Single and paired mutations in a nanobody against a DUF3168 domain-containing protein

The target was a DUF3168 domain-containing protein, possibly one domain of a longer chain, with the sequence: MIRLEVIKNALLGISSNVYHYAAPPNQTPPYIVWGEDGAHDFVAGNKHMEQAYQGTLDLYTTQENDPLMTSIPNALNDTEVAWYLNSVQYEEDTKLIHYEWVFEV

The binder was a nanobody, and its starting sequence was: QVQLVESGGGLVQAGGSLRLSCAASGNIGSYNIWGWYRQTPGSQRELVATILINSRYGAGNTNYVDSVKGRFTISGDNAKNTVYLQMSSLKPEDTAVYYCNLISQDLATNKLDQYWGQGTQVTVSS

Predicted complex (target, then binder):
């Protein structure tokens, strides 16, 4: 079982609007998009293809106090995934607050 | 127990400048995203600017809402656990209560906390 499914299942436990790589057009906030960035041990000569992935997890919301801001880190903490909040931005085109986490599995 | 205290607000004429400060009391984590938000009566808080500050000089991205780009500058002093918002070329539409926000992560415990200040009034007269 790949460790990325652990991330997907953890997020699906706290929201039904969880998408891999891209949300549908005009998705109603809040919604979560996640994906791996391809940080693999293969380049370092490691013997495990499943040993490490780095990725991003993005929350888009209209609310600066959205409960998912707390639920996402809590769900990740239950999975032994390393994470940190990388940025908070305002997306002008969609008028959403964008929280970005980086994770490593 | 972290508390955020804003200062530097006040009354200023259009075209003027103000510098807001926000200081954190207590222990904060090593990985921090600071933000300034503003709010007018009857509206939701609007994100104005953010800055990432961490112990590795991760002078990471600053982000601004379009309406303040080129006029406002967010900066930080990590040694004082303080961030600033330098506001220049102020307009009457910048009138609002300005709130400091801190999202702080302790990388050792993987705990994330969010803090808000009580707000400081900025009033720009024409």

Residues in both chains were numbered sequentially along the sequences shown. Every structure and outcome below is a prediction model's view of the interface, not a laboratory result.

The modelled site centred on a target strand running from A82 to Y90, a mix of nonpolar, aromatic and polar side chains with backbone groups open to hydrogen bonding. Beside it lay the helix residues M69, P73 and N77, the strand residues Y99 and W101, and the loop residues T62, E64, V81 and E92. E64 and E92 gave the site negative charge. In the starting design, the binder's CDR1 residues Y31 and I33 met Y84, L85, S87 and V88, while T50 in CDR2 engaged V88. CDR3 covered W83 and its surroundings through I103, Q105, N110 and L112, and framework residues reached E64 and the far end of the strand. Each mutant was built on the running best, which was at first this starting design.

The first mutant carried Q105F in CDR3. Q105 had lain against the target's W83 and Y84, its side chain hydrogen-bonding to the backbone of W83 and L85. Binding of this binder to the target, given Q105F, was predicted to drop, and the starting design was kept. F105 had no reliably modelled position; a likely reason is that phenylalanine cannot replace the amide's hydrogen bonds.

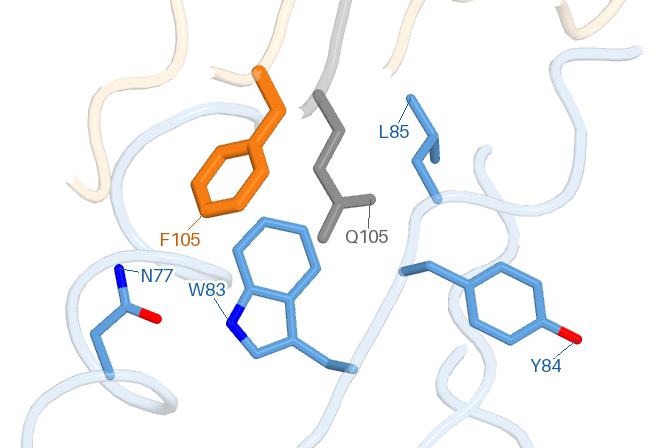
Close-up of Q105F, with the old side chain in gray, the new one in orange and the target's N77, W83, Y84 and L85 in blue. The close-ups each come from a single predicted structure, whose polar contacts are dashed; the discussion ignores those that don't recur across predictions.

The next mutation, I33F, was in CDR1, where I33 had nestled against the target's L85, S87 and V88. Binding with I33F was predicted to worsen, so I33 stayed. The model did not settle on a dependable placement for F33. The larger aromatic ring was perhaps too bulky for this part of the strand.

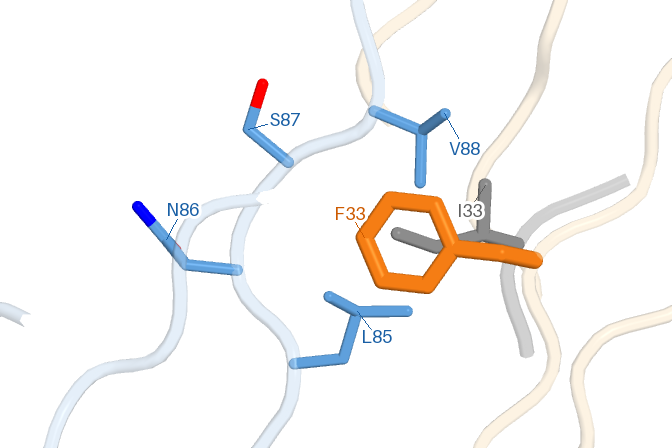
Close-up of I33F with the target's L85, N86, S87 and V88.

Two mutations were then combined, Y31F in CDR1 and Q105D in CDR3. Y31 had rested on the target's Y84, and Q105 had made the contacts with W83, Y84 and L85 already described. It was binding to the target that was assessed for the Y31F, Q105D variant; the variant was predicted to bind less strongly than the running best, which did not change. Neither new side chain was placed with confidence. Y31F removes a hydroxyl and Q105D brings in a shorter, negatively charged side chain, but the pair cannot show which mattered.

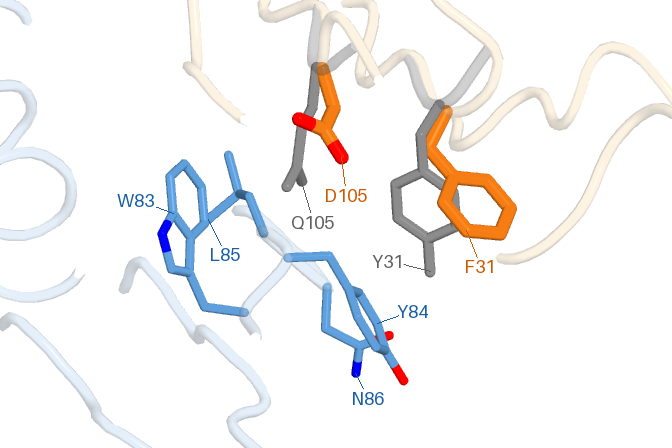
Close-up of Y31F and Q105D, with the variant laid onto the earlier design's pose, and the target's W83, Y84, L85 and N86.

L112R changed a CDR3 leucine that had sat against the target's M69 and W83. Binding of this binder to the target, given L112R, was predicted to drop, and L112 was retained. No trustworthy contacts could be read for R112. A long, charged side chain probably suits these largely nonpolar surroundings poorly.

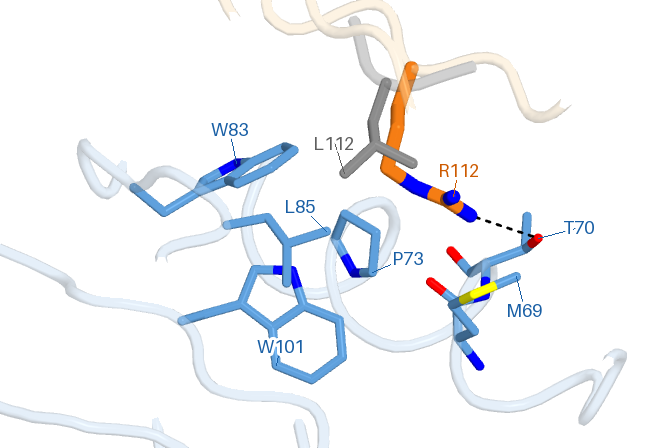
Close-up of L112R with the target's M69, T70, P73, W83, L85 and W101.

I103T altered another nonpolar CDR3 position, where I103 had touched the target's M69 and L85. Binding with I103T was predicted to worsen, and the mutation was not carried forward. The position of T103 remained uncertain. Threonine is smaller and more polar than isoleucine, so weaker nonpolar contact is a plausible cause.

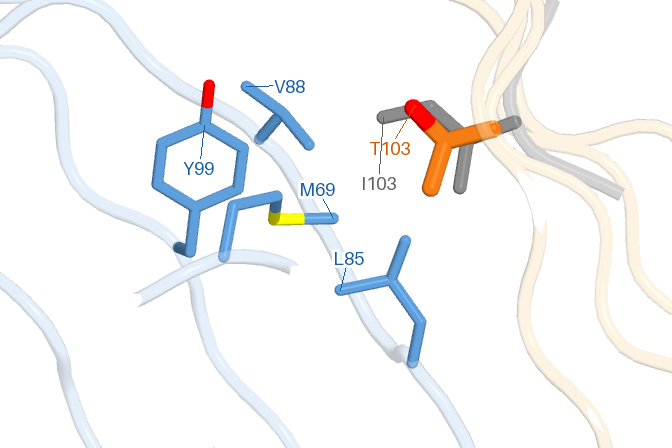
Close-up of I103T with the target's M69, L85, V88 and Y99.

The next mutant paired T50S in CDR2 with Q114E in CDR3. T50 had contacted the target's V88 and hydrogen-bonded through its side chain to that residue's backbone; Q114 had only skimmed E64 and N65. It was binding to the target that was assessed for the T50S, Q114E variant; the variant was predicted to bind less strongly than the running best, and both original residues stayed. Neither replacement had a firm modelled pose. Q114E places negative charge near the target's E64, a possible source of repulsion, but T50S may also have contributed.

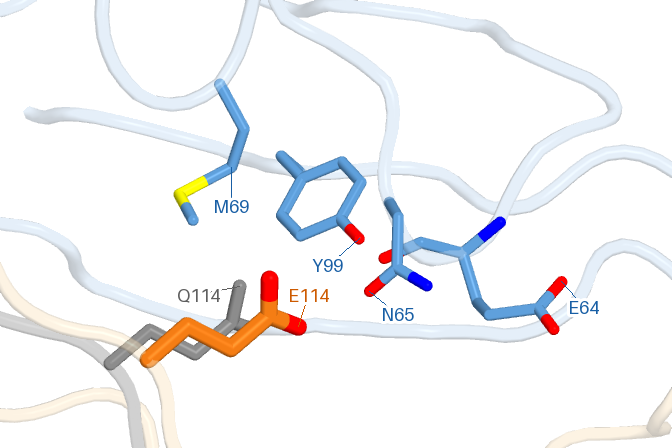
Close-up of Q114E with the target's E64, N65, M69 and Y99.

I33V returned to the CDR1 position where I33 had met the target's L85, S87 and V88. Binding of this binder to the target, given I33V, was predicted to rise, and this mutant became the running best. V33 kept its contacts with L85 and V88 but not S87. The smaller side chain may simply fit better here, in keeping with the poorer prediction for the bulkier I33F.

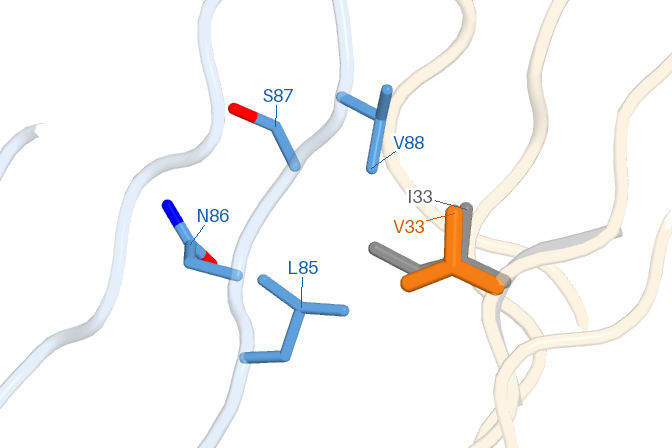
Close-up of I33V with the target's L85, N86, S87 and V88.

T50V tested the CDR2 threonine by itself, with its contact to the target's V88 and its side-chain hydrogen bond to the V88 backbone. Binding with T50V was predicted to worsen greatly, and T50 was kept. V50 could not be placed with assurance. Valine is close to threonine in size but has no hydroxyl, so loss of the hydrogen bond is the likely reason.

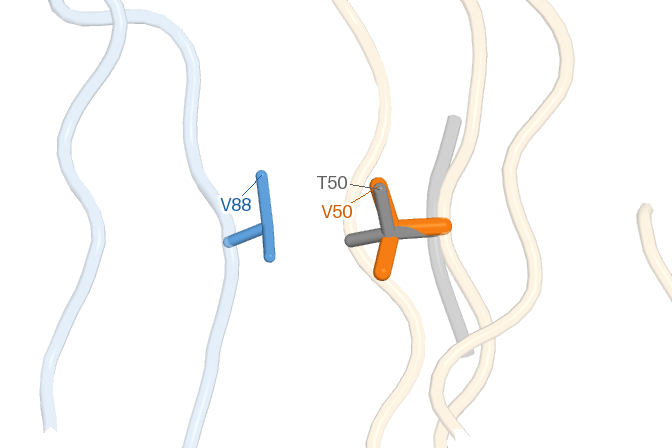
Close-up of T50V with the target's V88.

N110Q lengthened a CDR3 side chain by one carbon. N110 had lain against the target's W83 and hydrogen-bonded to N77 through both its backbone and its side chain. It was binding to the target that was assessed for the N110Q variant; the variant was predicted to bind more strongly than the running best and replaced it. Q110 preserved those interactions, and its side chain added hydrogen bonds to the backbone of V81 and W83. The longer amide's extra reach probably helped. Elsewhere, Q105 gave up its contacts with W83 and moved onto L85, L107 met Y84, and I103 left Y99.

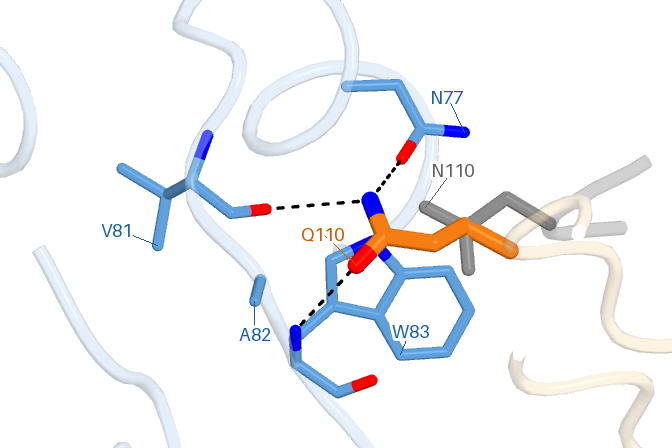
Close-up of N110Q with the target's N77, V81, A82 and W83.

Y31R replaced the CDR1 tyrosine that rested on the target's Y84. Binding of this binder to the target, given Y31R, was predicted to stay about level, and Y31 remained in the running best. R31 still covered Y84 and gained hydrogen bonds to the backbone of L85 and to N86. The contacts do not explain why these additions brought no predicted benefit, though Q105 and L107 also lost contacts with L85 and Y84.

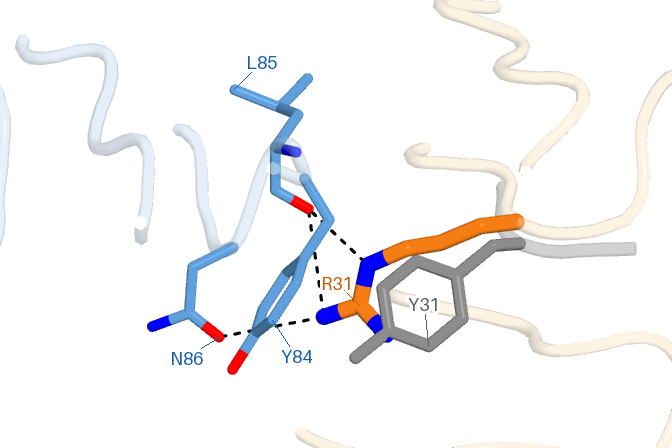
Close-up of Y31R with the target's Y84, L85 and N86.

Q110M replaced the newly adopted glutamine, whose side chain bonded to the target's N77 and to the backbone of V81 and W83 while also touching W83. Binding with Q110M was predicted to hold at about the same level, and Q110 was kept. M110 lost the side-chain hydrogen bonds but kept the backbone bond to N77 and lay against A82 and W83. Nonpolar contact may have made up for the lost polar bonds.

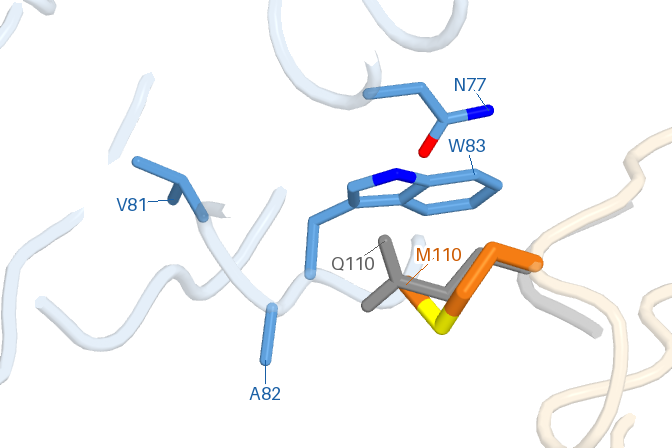
Close-up of Q110M with the target's N77, V81, A82 and W83.

L112N revisited the CDR3 leucine, which in the running best touched the target's W83 and L85. It was binding to the target that was assessed for the L112N variant; the variant was predicted to bind far less strongly than the running best, which was left as it was. N112 had no well-defined pose. A polar amide is probably a poor replacement for leucine among these nonpolar neighbours.

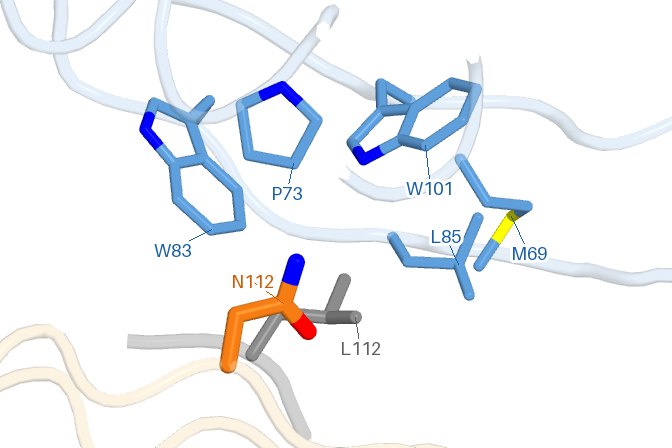
Close-up of L112N, with the variant laid onto the earlier design's pose, and the target's M69, P73, W83, L85 and W101.

T50I in CDR2 was then combined with K111N in CDR3. T50 still contacted V88 and hydrogen-bonded to its backbone, while K111 only grazed the target's W83. Binding of this binder to the target, given T50I and K111N, was predicted to drop sharply, and neither mutation was retained. Both new side chains were modelled without confidence. Isoleucine, like valine, lacks the hydroxyl needed for the T50 hydrogen bond, but the share due to K111N was not isolated.

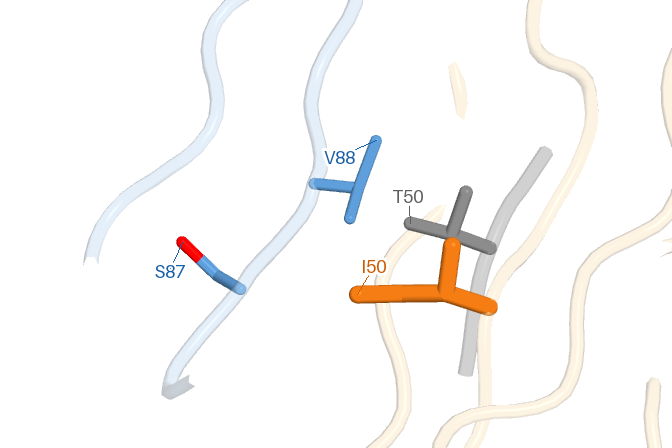
Close-up of T50I with the target's S87 and V88.

The next pair was Y31M in CDR1 and Q114R in CDR3. Y31 had covered the target's Y84, and Q114 had made only slight contact with E64 and N65. Binding with Y31M and Q114R was predicted to improve, and both mutations entered the running best. M31 still covered Y84. R114 formed a salt bridge with E64, hydrogen bonds to the E64 backbone and to Y99, and contact with M69. L112 regained M69, whereas I103 lost it and the framework residues Y37 and R45 lost E64. Opposite charges at R114 and E64 offer a likely reason, although the separate effects of the two mutations are unknown.

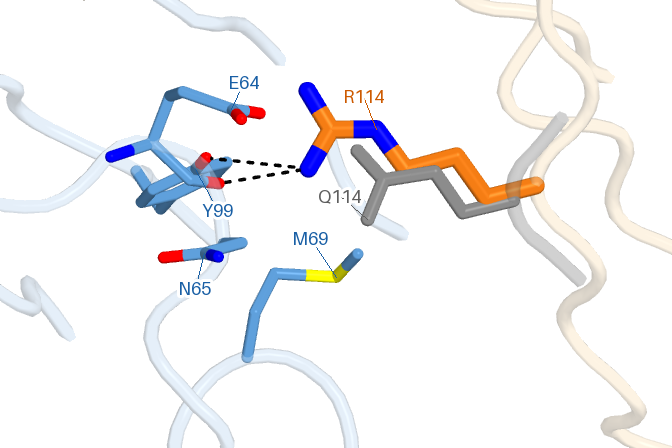
Close-up of Q114R with the target's E64, N65, M69 and Y99.

M31L exchanged one nonpolar CDR1 side chain for another at the position covering the target's Y84. It was binding to the target that was assessed for the M31L variant; the variant was predicted to bind about as strongly as the running best, which kept M31. L31 maintained the contact with Y84, and the similar nonpolar character of the two residues probably accounts for the small difference.

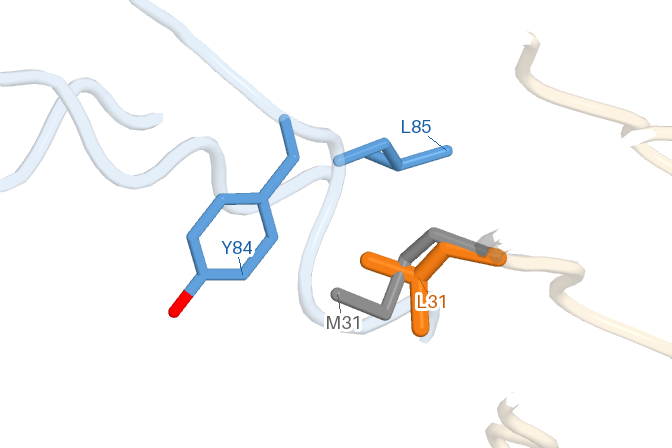
Close-up of M31L with the target's Y84 and L85.

L112I kept a nonpolar residue in CDR3 where L112 touched the target's M69 and W83. Binding of this binder to the target, given L112I, was predicted to drop sharply, and L112 stayed. I112 held W83 but exchanged M69 for P73. The salt bridge from R114 to E64 and the hydrogen bond from the Q110 side chain to N77 also disappeared. The differently branched side chain may not fit the same space, despite its similar size and polarity.

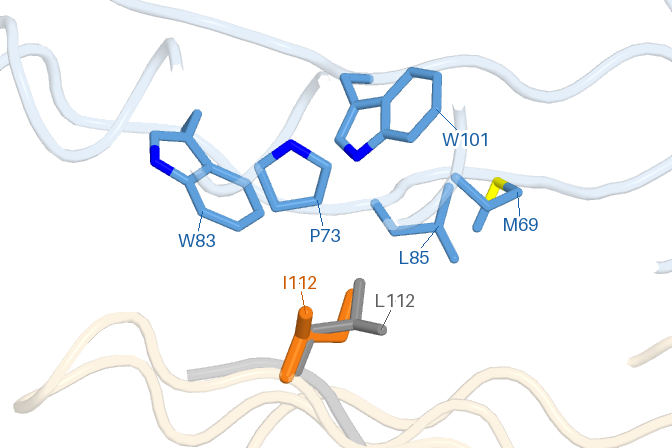
Close-up of L112I with the target's M69, P73, W83, L85 and W101.

K111T changed a CDR3 lysine that had no steady contact with the target in the running best. Binding with K111T was predicted to hold at about the same level, and K111 was kept. T111 came only marginally close to W83, so this position probably contributes little.

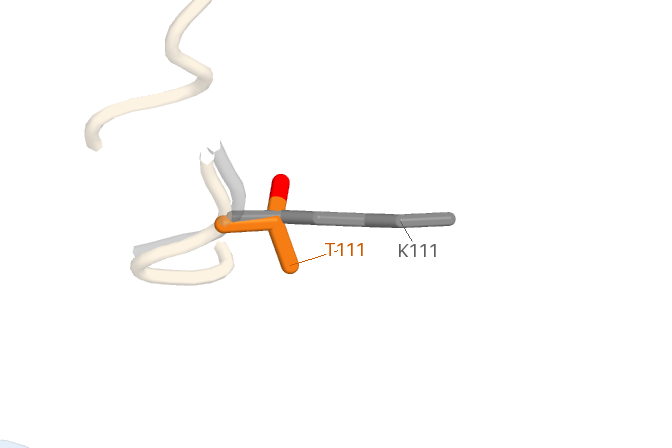
Close-up of K111T, with no target residue close enough to be drawn.

L52Y enlarged a CDR2 side chain that had rested on the target's N86. It was binding to the target that was assessed for the L52Y variant; the variant was predicted to bind less strongly than the running best, so L52 stayed. Y52 made only glancing contact with Y84, L85 and N86. The bulkier aromatic side chain may be harder to accommodate here.

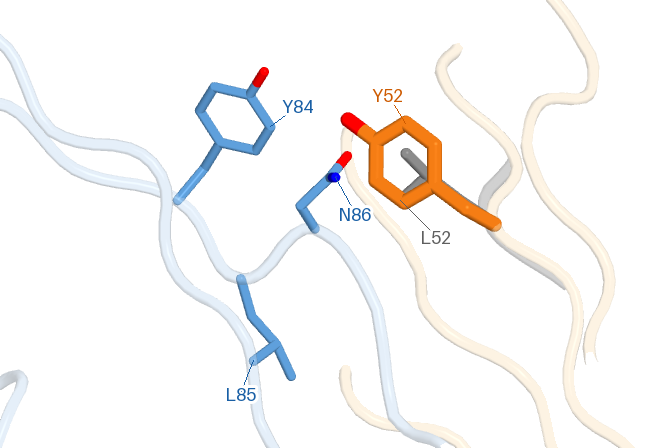
Close-up of L52Y with the target's Y84, L85 and N86.

The overall best design carried I33V, N110Q, Y31M and Q114R, and was predicted to bind far more strongly than the starting design, with an interface modelled confidently. Its sequence was: QVQLVESGGGLVQAGGSLRLSCAASGNIGSMNVWGWYRQTPGSQRELVATILINSRYGAGNTNYVDSVKGRFTISGDNAKNTVYLQMSSLKPEDTAVYYCNLISQDLATQKLDRYWGQGTQVTVSS

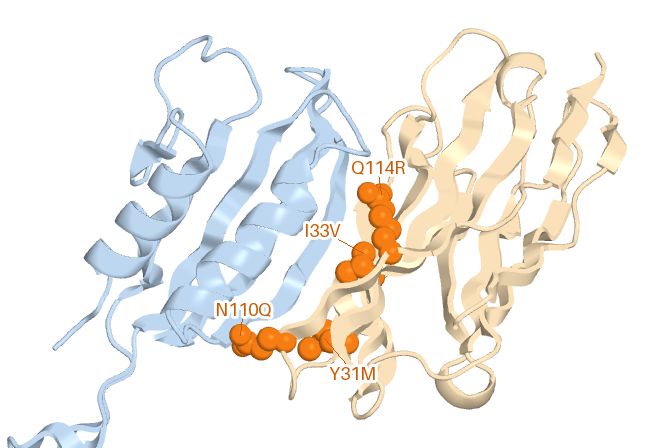
The whole final complex, with the target in pale blue, the binder in pale orange and the side chains that differ from the start shown as orange spheres.

Taken together, the predictions favored a binder that matches the target strand with compact nonpolar side chains and well-placed polar ones. At position 33, beside L85 and V88, valine was preferred to isoleucine, and phenylalanine fared worse. Position 50 called for threonine, whose side chain bonds to the V88 backbone; valine was strongly disfavored, and serine and isoleucine appeared only in unfavorable pairs. Position 112, near M69 and W83, called for leucine specifically, as arginine, asparagine and even isoleucine were all predicted to weaken binding.

Position 110 favored a side chain longer than asparagine: glutamine added polar bonds near N77 and W83, and methionine did about as well. At position 105, glutamine was the safer choice; phenylalanine was disfavored, as was aspartate in a pair. Position 103 favored isoleucine over threonine, and position 52 leucine over tyrosine. Position 31, over Y84, was more tolerant, with tyrosine and arginine level in one background and methionine and leucine level in another. At position 114, positive charge facing E64 looked promising and negative charge unpromising, but both were tested only alongside other mutations. The main things to avoid were oversized side chains against L85 and V88, polar or charged replacements at L112, and loss of the hydroxyl at T50.